# Nanobody design against a Spy/CpxP family chaperone

The target is a Spy/CpxP family protein refolding chaperone from Rivihabitans pingtungensis.

Target sequence: MGHHAMMDPAKVDARLDKLKTDLKLTSAQQGAWQRYAGFVREQAKQHREQFDKMREQTPPAHAPERLERMSEHMQLRMKSLEAMKEETRRFYDGLSESQKATFDQAMPQPRQGKRG

Starting nanobody, numbered sequentially along the chain: QVQLQESGGGLVQAGGSLTLSCAVSGLVSSITDVGWFRQAPGKEREFVAAIDGFFFIEYYTDSVKGRFTISRDNAKNTVFLQMNSLKPEDTAVYYCAASSNFLGGLVLFPELYDYWGQGTQVTVSS

Structure prediction before any mutation:
């Protein structure tokens, strides 16, 4: 059996499986989960494809084209952020308070400050 | 206002292993993506590996795939690069870099990273 692999749809799936298990979703929440997990898998695919494409490109030789590439990179990042923001909010709003805490722990967070 | 400090470099025989660490301090909550770059003498700085801060997708340059593993421990604000099966061509100064913005598939571009460490030397003898 071949084992490898690639970079790595299997790791995204494993992280999603762990999050699903930890959230202890109700039957009523399964549709929202499938949409969210599908979004995450599609984003992972798109970002891996983006990486591969960018790796193959020749750096622009002239200043106007370098600025155009920089602008394109900023637009791509903003588009990704807006999609992540919208899909995450949609899923999150259907979670209970304890499920929200579990979801928050699965994501990077600022250190809670000081309770002084 | 983030500081990065690499450690774990050194001299190792070909086929050996090293673990590099990147300690992140300061306003650590502002960091999303973290990457490793390296620069060999007389060469340009090149991308090695990165991990994004939202989906935790791992990216690797082809020459290190299967040998190097990037990971992050958010509780310790530390990013690691496990380097196995080291080769003389891996000899370089290794730099940790961090971005306050999500980069996704753009992690290979060093100009998109806001913070850089001072570097740690890795020397692989044949």

All structures here are predictions, and every effect on binding is computed from them rather than measured.

## CDR2 positions 57–59 and CDR3 position 103

Y59I, in the binder's CDR2, ranks far lower than the starting design. The tyrosine lies against the target's H47 and F51, while the isoleucine variant yields no reliable model of the complex. A shorter, branched side chain probably cannot replace a flat ring against these two aromatics.

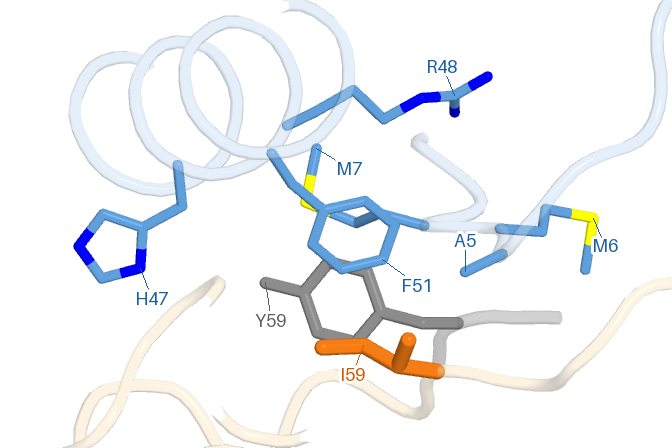
Y59I near target H47, R48 and F51, with the old side chain gray, the new one orange and target residues blue. In every panel, a dashed line is a polar contact in that particular model; the text goes by what most predictions agree on, which may be fewer bonds.

The predicted effect of E58W, next door, is negative. Glutamate rests against target K11 and forms a salt bridge with it. Tryptophan trades this for contact with target R15, and binder F54 picks up target L81, but these additions apparently do not repay the lost charge pair.

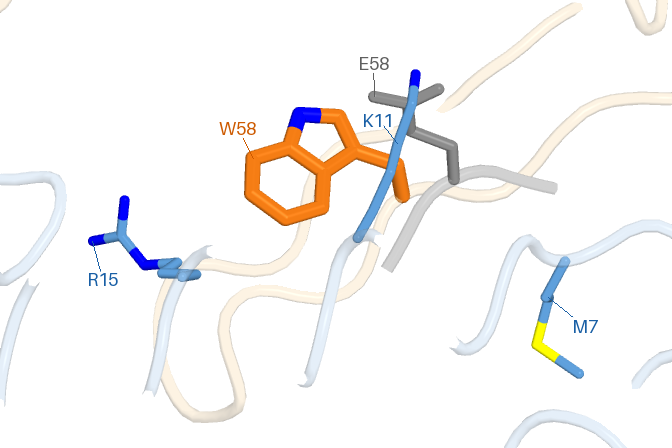
E58W with target M7, K11 and R15.

In CDR3, L103R brings a large predicted loss. Leucine sits against target R77, and with arginine the binder has no dependable placement. Setting one positive charge beside another may contribute, as may the longer side chain.

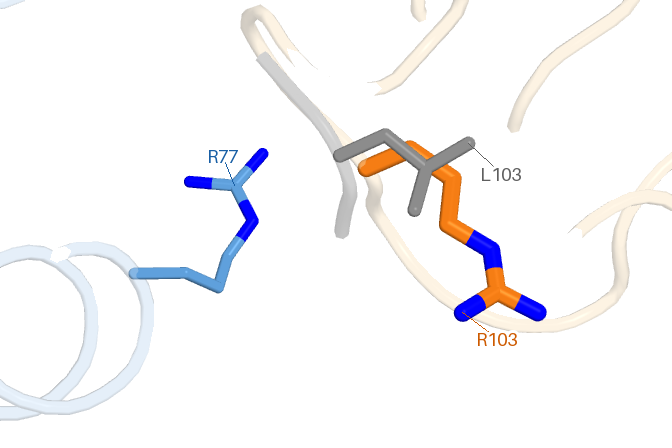
L103R beside target R77.

Back in CDR2, I57W ranks much lower. Isoleucine meets the small target residue A44 on a helix face. The tryptophan complex cannot be modelled with confidence, which suggests there is too little room for an indole ring. The starting design is still the current lead.

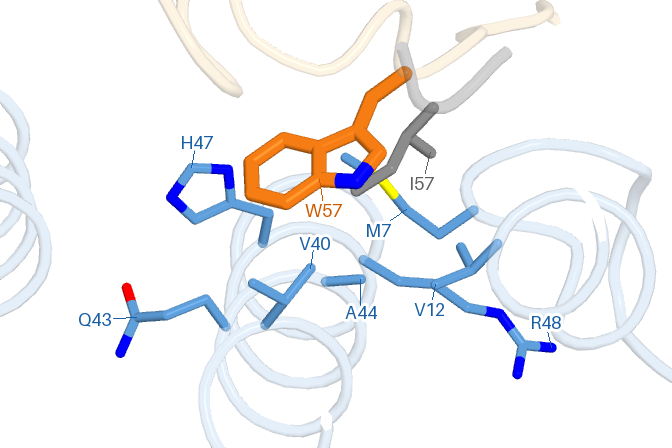
I57W with target V40, Q43, A44, H47 and R48.

## The phenylalanines and their neighbours

F102I, in CDR3, is a predicted loss. The phenylalanine spans target H47 and M84, whereas isoleucine only grazes target R77, and the binder changes position. The ring's reach across two helices seems to matter more than hydrophobicity alone.

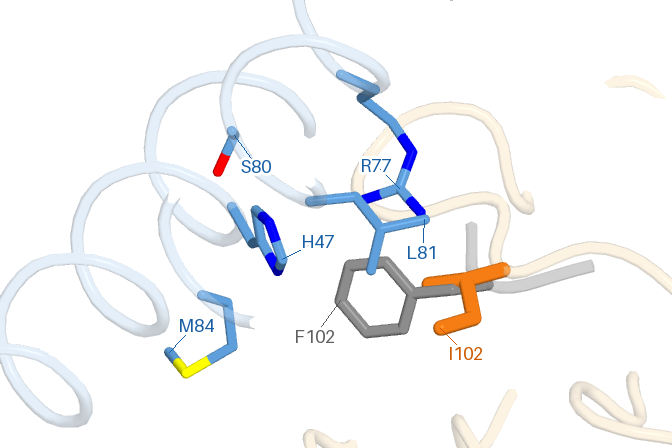
F102I with target H47, R77 and M84.

For F56Y in CDR2, the predicted effect is neutral. Phenylalanine contacts target R15 and P108. Tyrosine keeps R15 and adds a backbone hydrogen bond to it, but lets go of P108. The changes may cancel out, and the mutation is not kept.

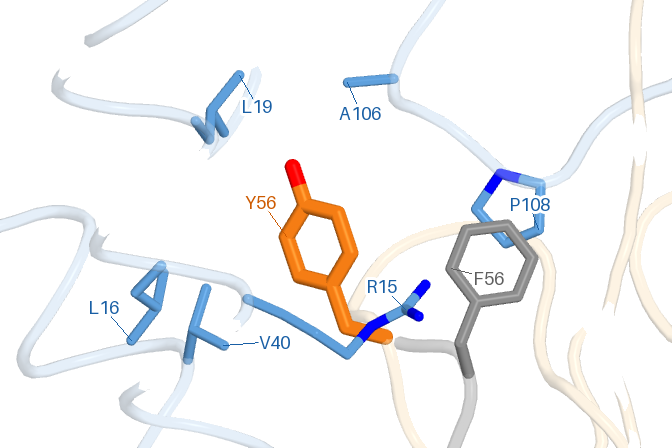
F56Y with target R15, L16 and P108.

L103F ranks far below the current lead. Where leucine leans on target R77, the phenylalanine variant gives no trustworthy arrangement of the two proteins. Since this replacement is uncharged, repulsion cannot be the only difficulty at this position, and shape probably counts too.

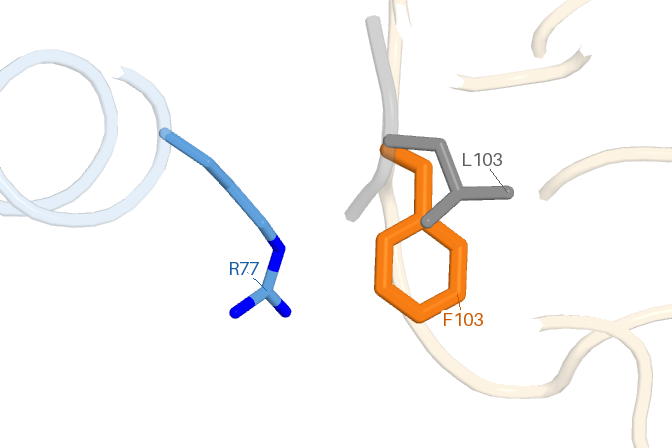
L103F beside target R77.

L103Y has a negative predicted effect. Tyrosine makes only glancing contact with target H47, M74 and R77, and the binder shifts. Binder F55, I57 and D62 gain contacts, while F56 loses target P108, L108 loses its packing with target R55, and G105 loses its hydrogen bond to target Q50. All three replacements for leucine are larger, so a compact side chain seems to fit best. The contacts do not explain why tyrosine suffers less than phenylalanine.

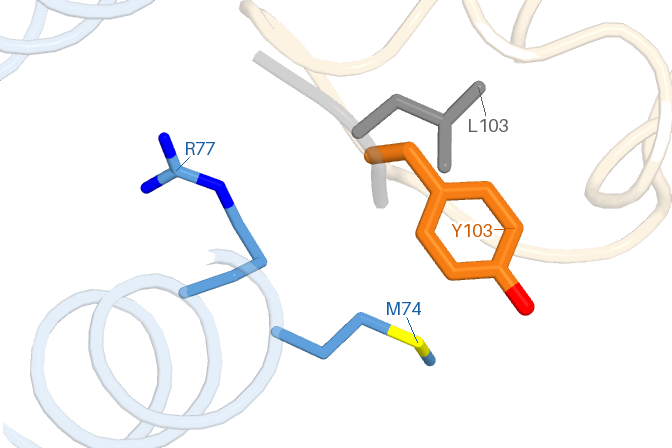
L103Y with target M74 and R77.

With F54W in CDR2, the design ranks higher. Tryptophan keeps the phenylalanine's contacts with target M84 and M107, extends to target P108, and adds a backbone hydrogen bond to target R15. Nearby, binder I57 gains target R48, while binder F55 and F56 give up target H47 and P108 respectively. The broader ring probably covers this nonpolar patch more fully. This variant becomes the current lead.

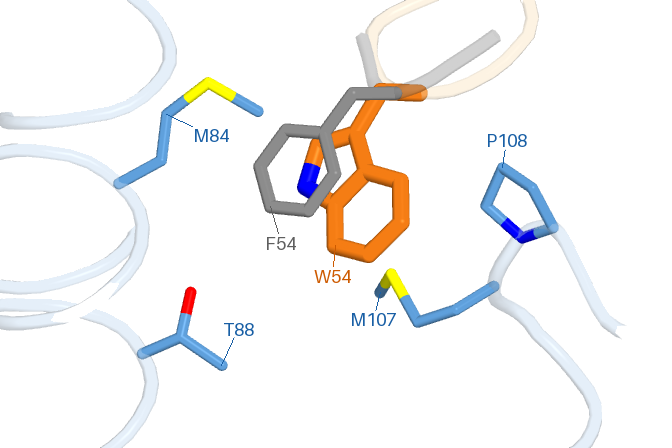
F54W with target M84, T88, M107 and P108.

## The glycines, CDR3 position 106 and CDR2 position 54

The predicted effect of G105E in CDR3 is strongly negative. In the current lead, this glycine's backbone hydrogen-bonds to target Q50. Glutamate instead bonds to target H47 and presses against target Q50, F51 and M54. Other CDR3 residues add contacts, but binder L106 loses target Q50, W54 loses target P108, and I57 loses target R48. A charged side chain among partly nonpolar neighbours likely disturbs the close backbone approach that glycine allows.

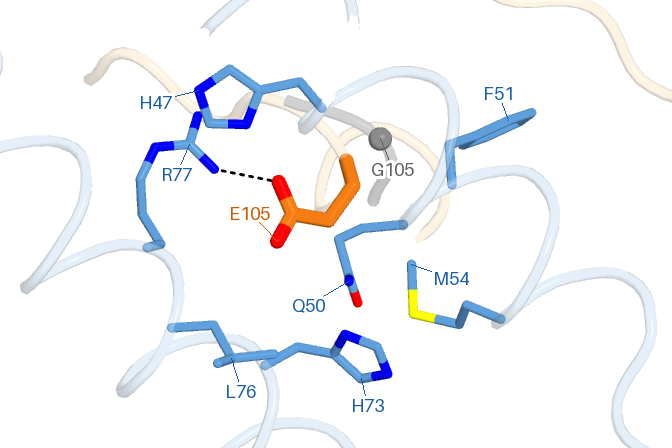
G105E with target H47, Q50, F51 and M54.

W54A is a large predicted loss. Alanine removes the ring that covers target M84, M107 and P108, and no credible complex emerges. A methyl group presumably leaves most of that patch bare.

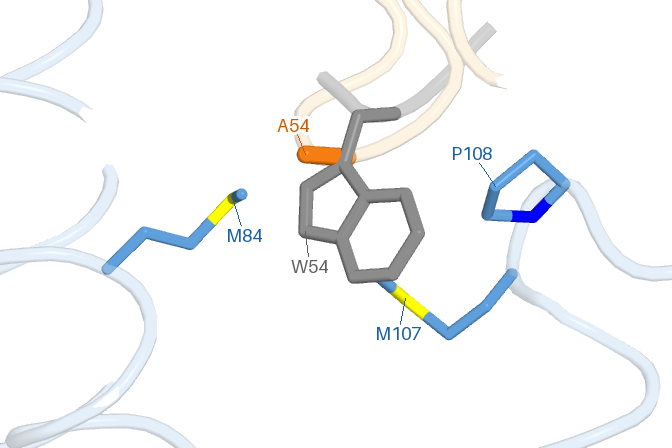
W54A with target M84, M107 and P108.

The CDR3 mutation L106I ranks lower. Leucine nestles among target Q50, M54, H73, L76 and R77, and isoleucine retains only M54, H73 and R77. Binder G105 also loses its bond to target Q50 and binder L108 its contact with target R55, though binder F55 and D62 each gain a contact. The two side chains are the same size, so branching closer to the backbone is the likely problem.

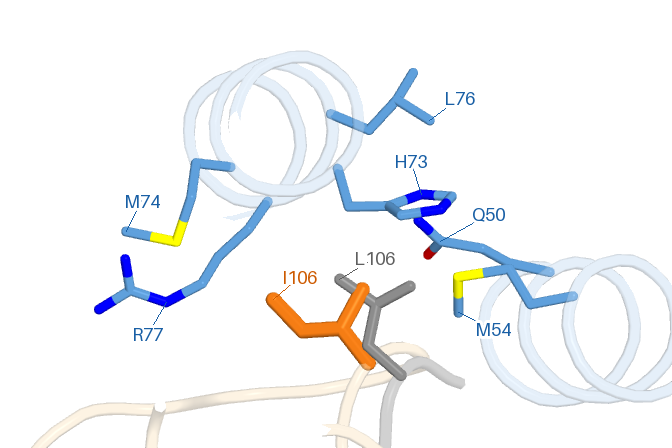
L106I with target Q50, M54, H73, L76 and R77.

G104N, also in CDR3, gives a predicted loss. Glycine only brushes target H47 and Q50. Asparagine lies against target H47, R77 and S80 and forms hydrogen bonds involving Q50, R77 and S80. The binder moves, however: its W54 loses target P108 and its I57 loses target H47 and R48, while its V28, F55 and F56 gain contacts. The new local bonds seem not to offset the cost of making room for a side chain.

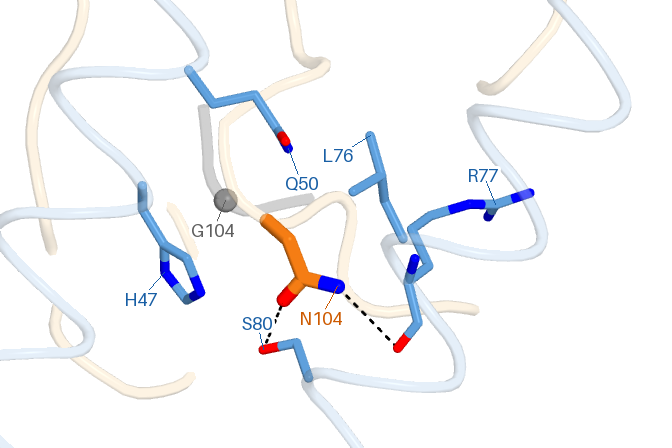
G104N with target H47, Q50, R77 and S80.

In CDR2, G53L ranks below the current lead. Glycine is in marginal contact with target R15 and P108, and leucine only skims P108. The contacts explain little here, although the loop may depend on glycine's backbone freedom.

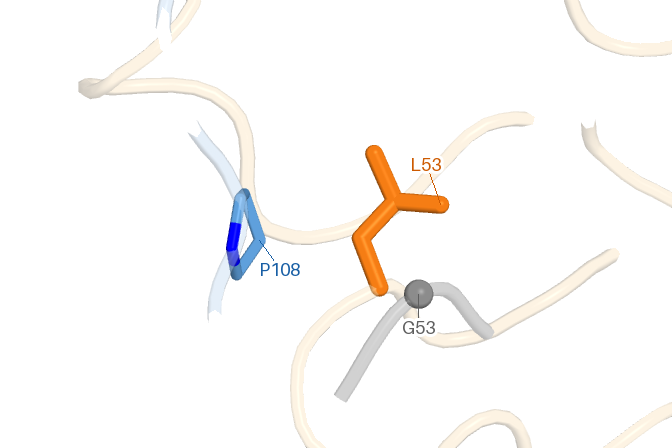
G53L beside target P108.

## Contacts around target F51, M84 and H47

L108Y, in CDR3, brings a predicted gain. Leucine contacts target F51, M54 and R55. Tyrosine keeps F51 and R55 but releases M54, and binder G105 gains a backbone hydrogen bond to target H47. An aromatic ring plausibly suits both a phenylalanine and an arginine as neighbours, and may help seat the loop. The current lead now carries F54W/L108Y.

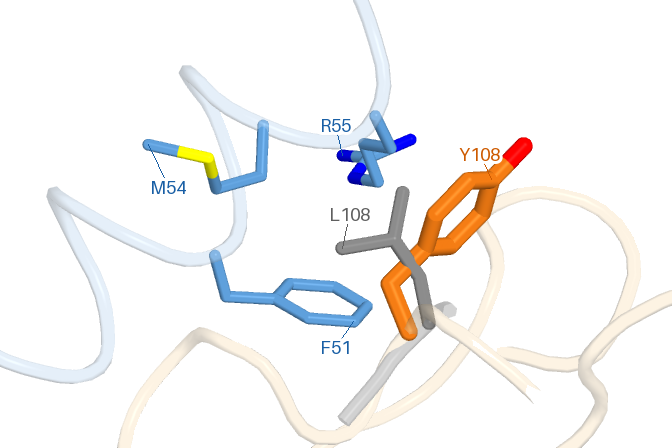
L108Y with target F51, M54 and R55.

W54L ranks far lower. With leucine replacing the tryptophan that contacts target M84, M107 and P108, the prediction fails to settle on a convincing complex. Together with alanine, this suggests that the patch needs a broad ring as well as nonpolar character.

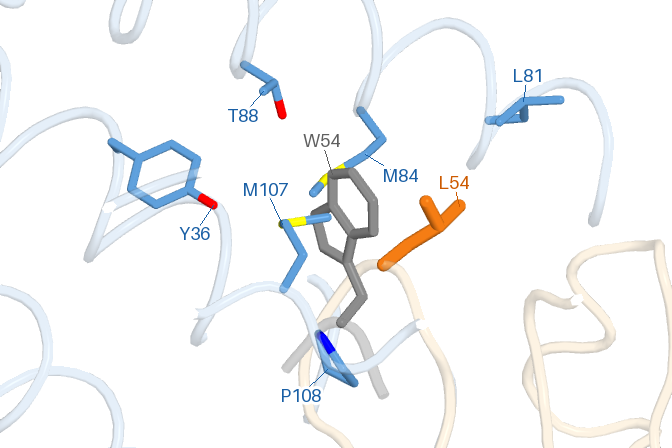
W54L with target M84, M107 and P108.

For G104Q, the predicted loss is large. The glycine lies just within reach of target H47 and Q50, and the glutamine variant cannot be docked reliably. Glutamine is one carbon longer than asparagine and fares worse against its lead, consistent with a tight space that favors no side chain at all.

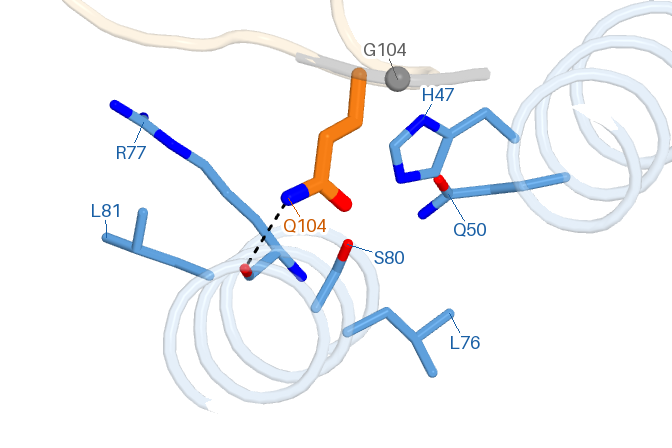
G104Q with target H47, Q50, R77 and S80.

W54Y has a strongly negative predicted effect. Tyrosine still contacts target M84 and M107 and makes a hydrogen bond to target T88, but lacks tryptophan's P108 contact and backbone bond to target R15. The binder shifts, with its S29, T32 and Y59 losing target P110, P108 and R48 respectively, while its F55 regains target H47. Since phenylalanine works in the starting design, the hydroxyl may be what draws the ring into a poorer position.

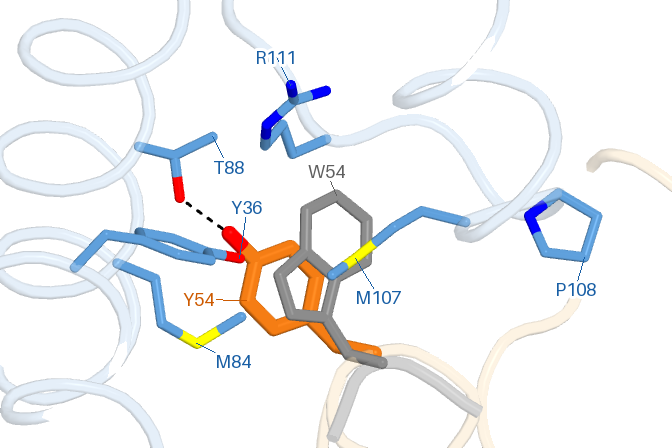
W54Y with target M84, T88, M107 and P108.

## The interface as a whole

The best design is F54W/L108Y. It ranks far higher than the start, and its predicted interface is of moderate confidence.

Final sequence: QVQLQESGGGLVQAGGSLTLSCAVSGLVSSITDVGWFRQAPGKEREFVAAIDGWFFIEYYTDSVKGRFTISRDNAKNTVFLQMNSLKPEDTAVYYCAASSNFLGGLVYFPELYDYWGQGTQVTVSS

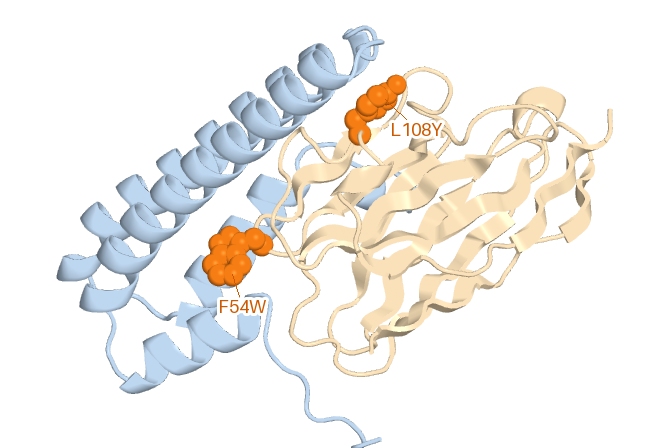
The final complex, with the target pale blue, the binder pale orange and the side chains of F54W/L108Y as orange spheres.

The predictions favor a largely aromatic and nonpolar binder surface, carried by CDR2 and CDR3. At binder position 54, tryptophan best covers target M84, M107 and P108. Phenylalanine is serviceable there, while alanine, leucine and tyrosine are strongly disfavored. Rings also suit binder Y59 against target H47 and F51, binder F102 between target H47 and M84, and binder Y108 against target F51 and R55. Binder position 56 accepts phenylalanine or tyrosine.

Elsewhere the models prefer closely fitting aliphatic side chains: binder I57 at target A44, L103 at target R77, and L106 among target M54, H73 and L76. They also favor keeping binder E58 paired with target K11, and glycine at binder positions 53, 104 and 105, the last offering its backbone to target H47 and Q50. The changes to avoid, by these predictions, are enlarging 57 or 103, replacing the interface rings with aliphatic groups, and adding side chains to the glycines, even when they make new hydrogen bonds.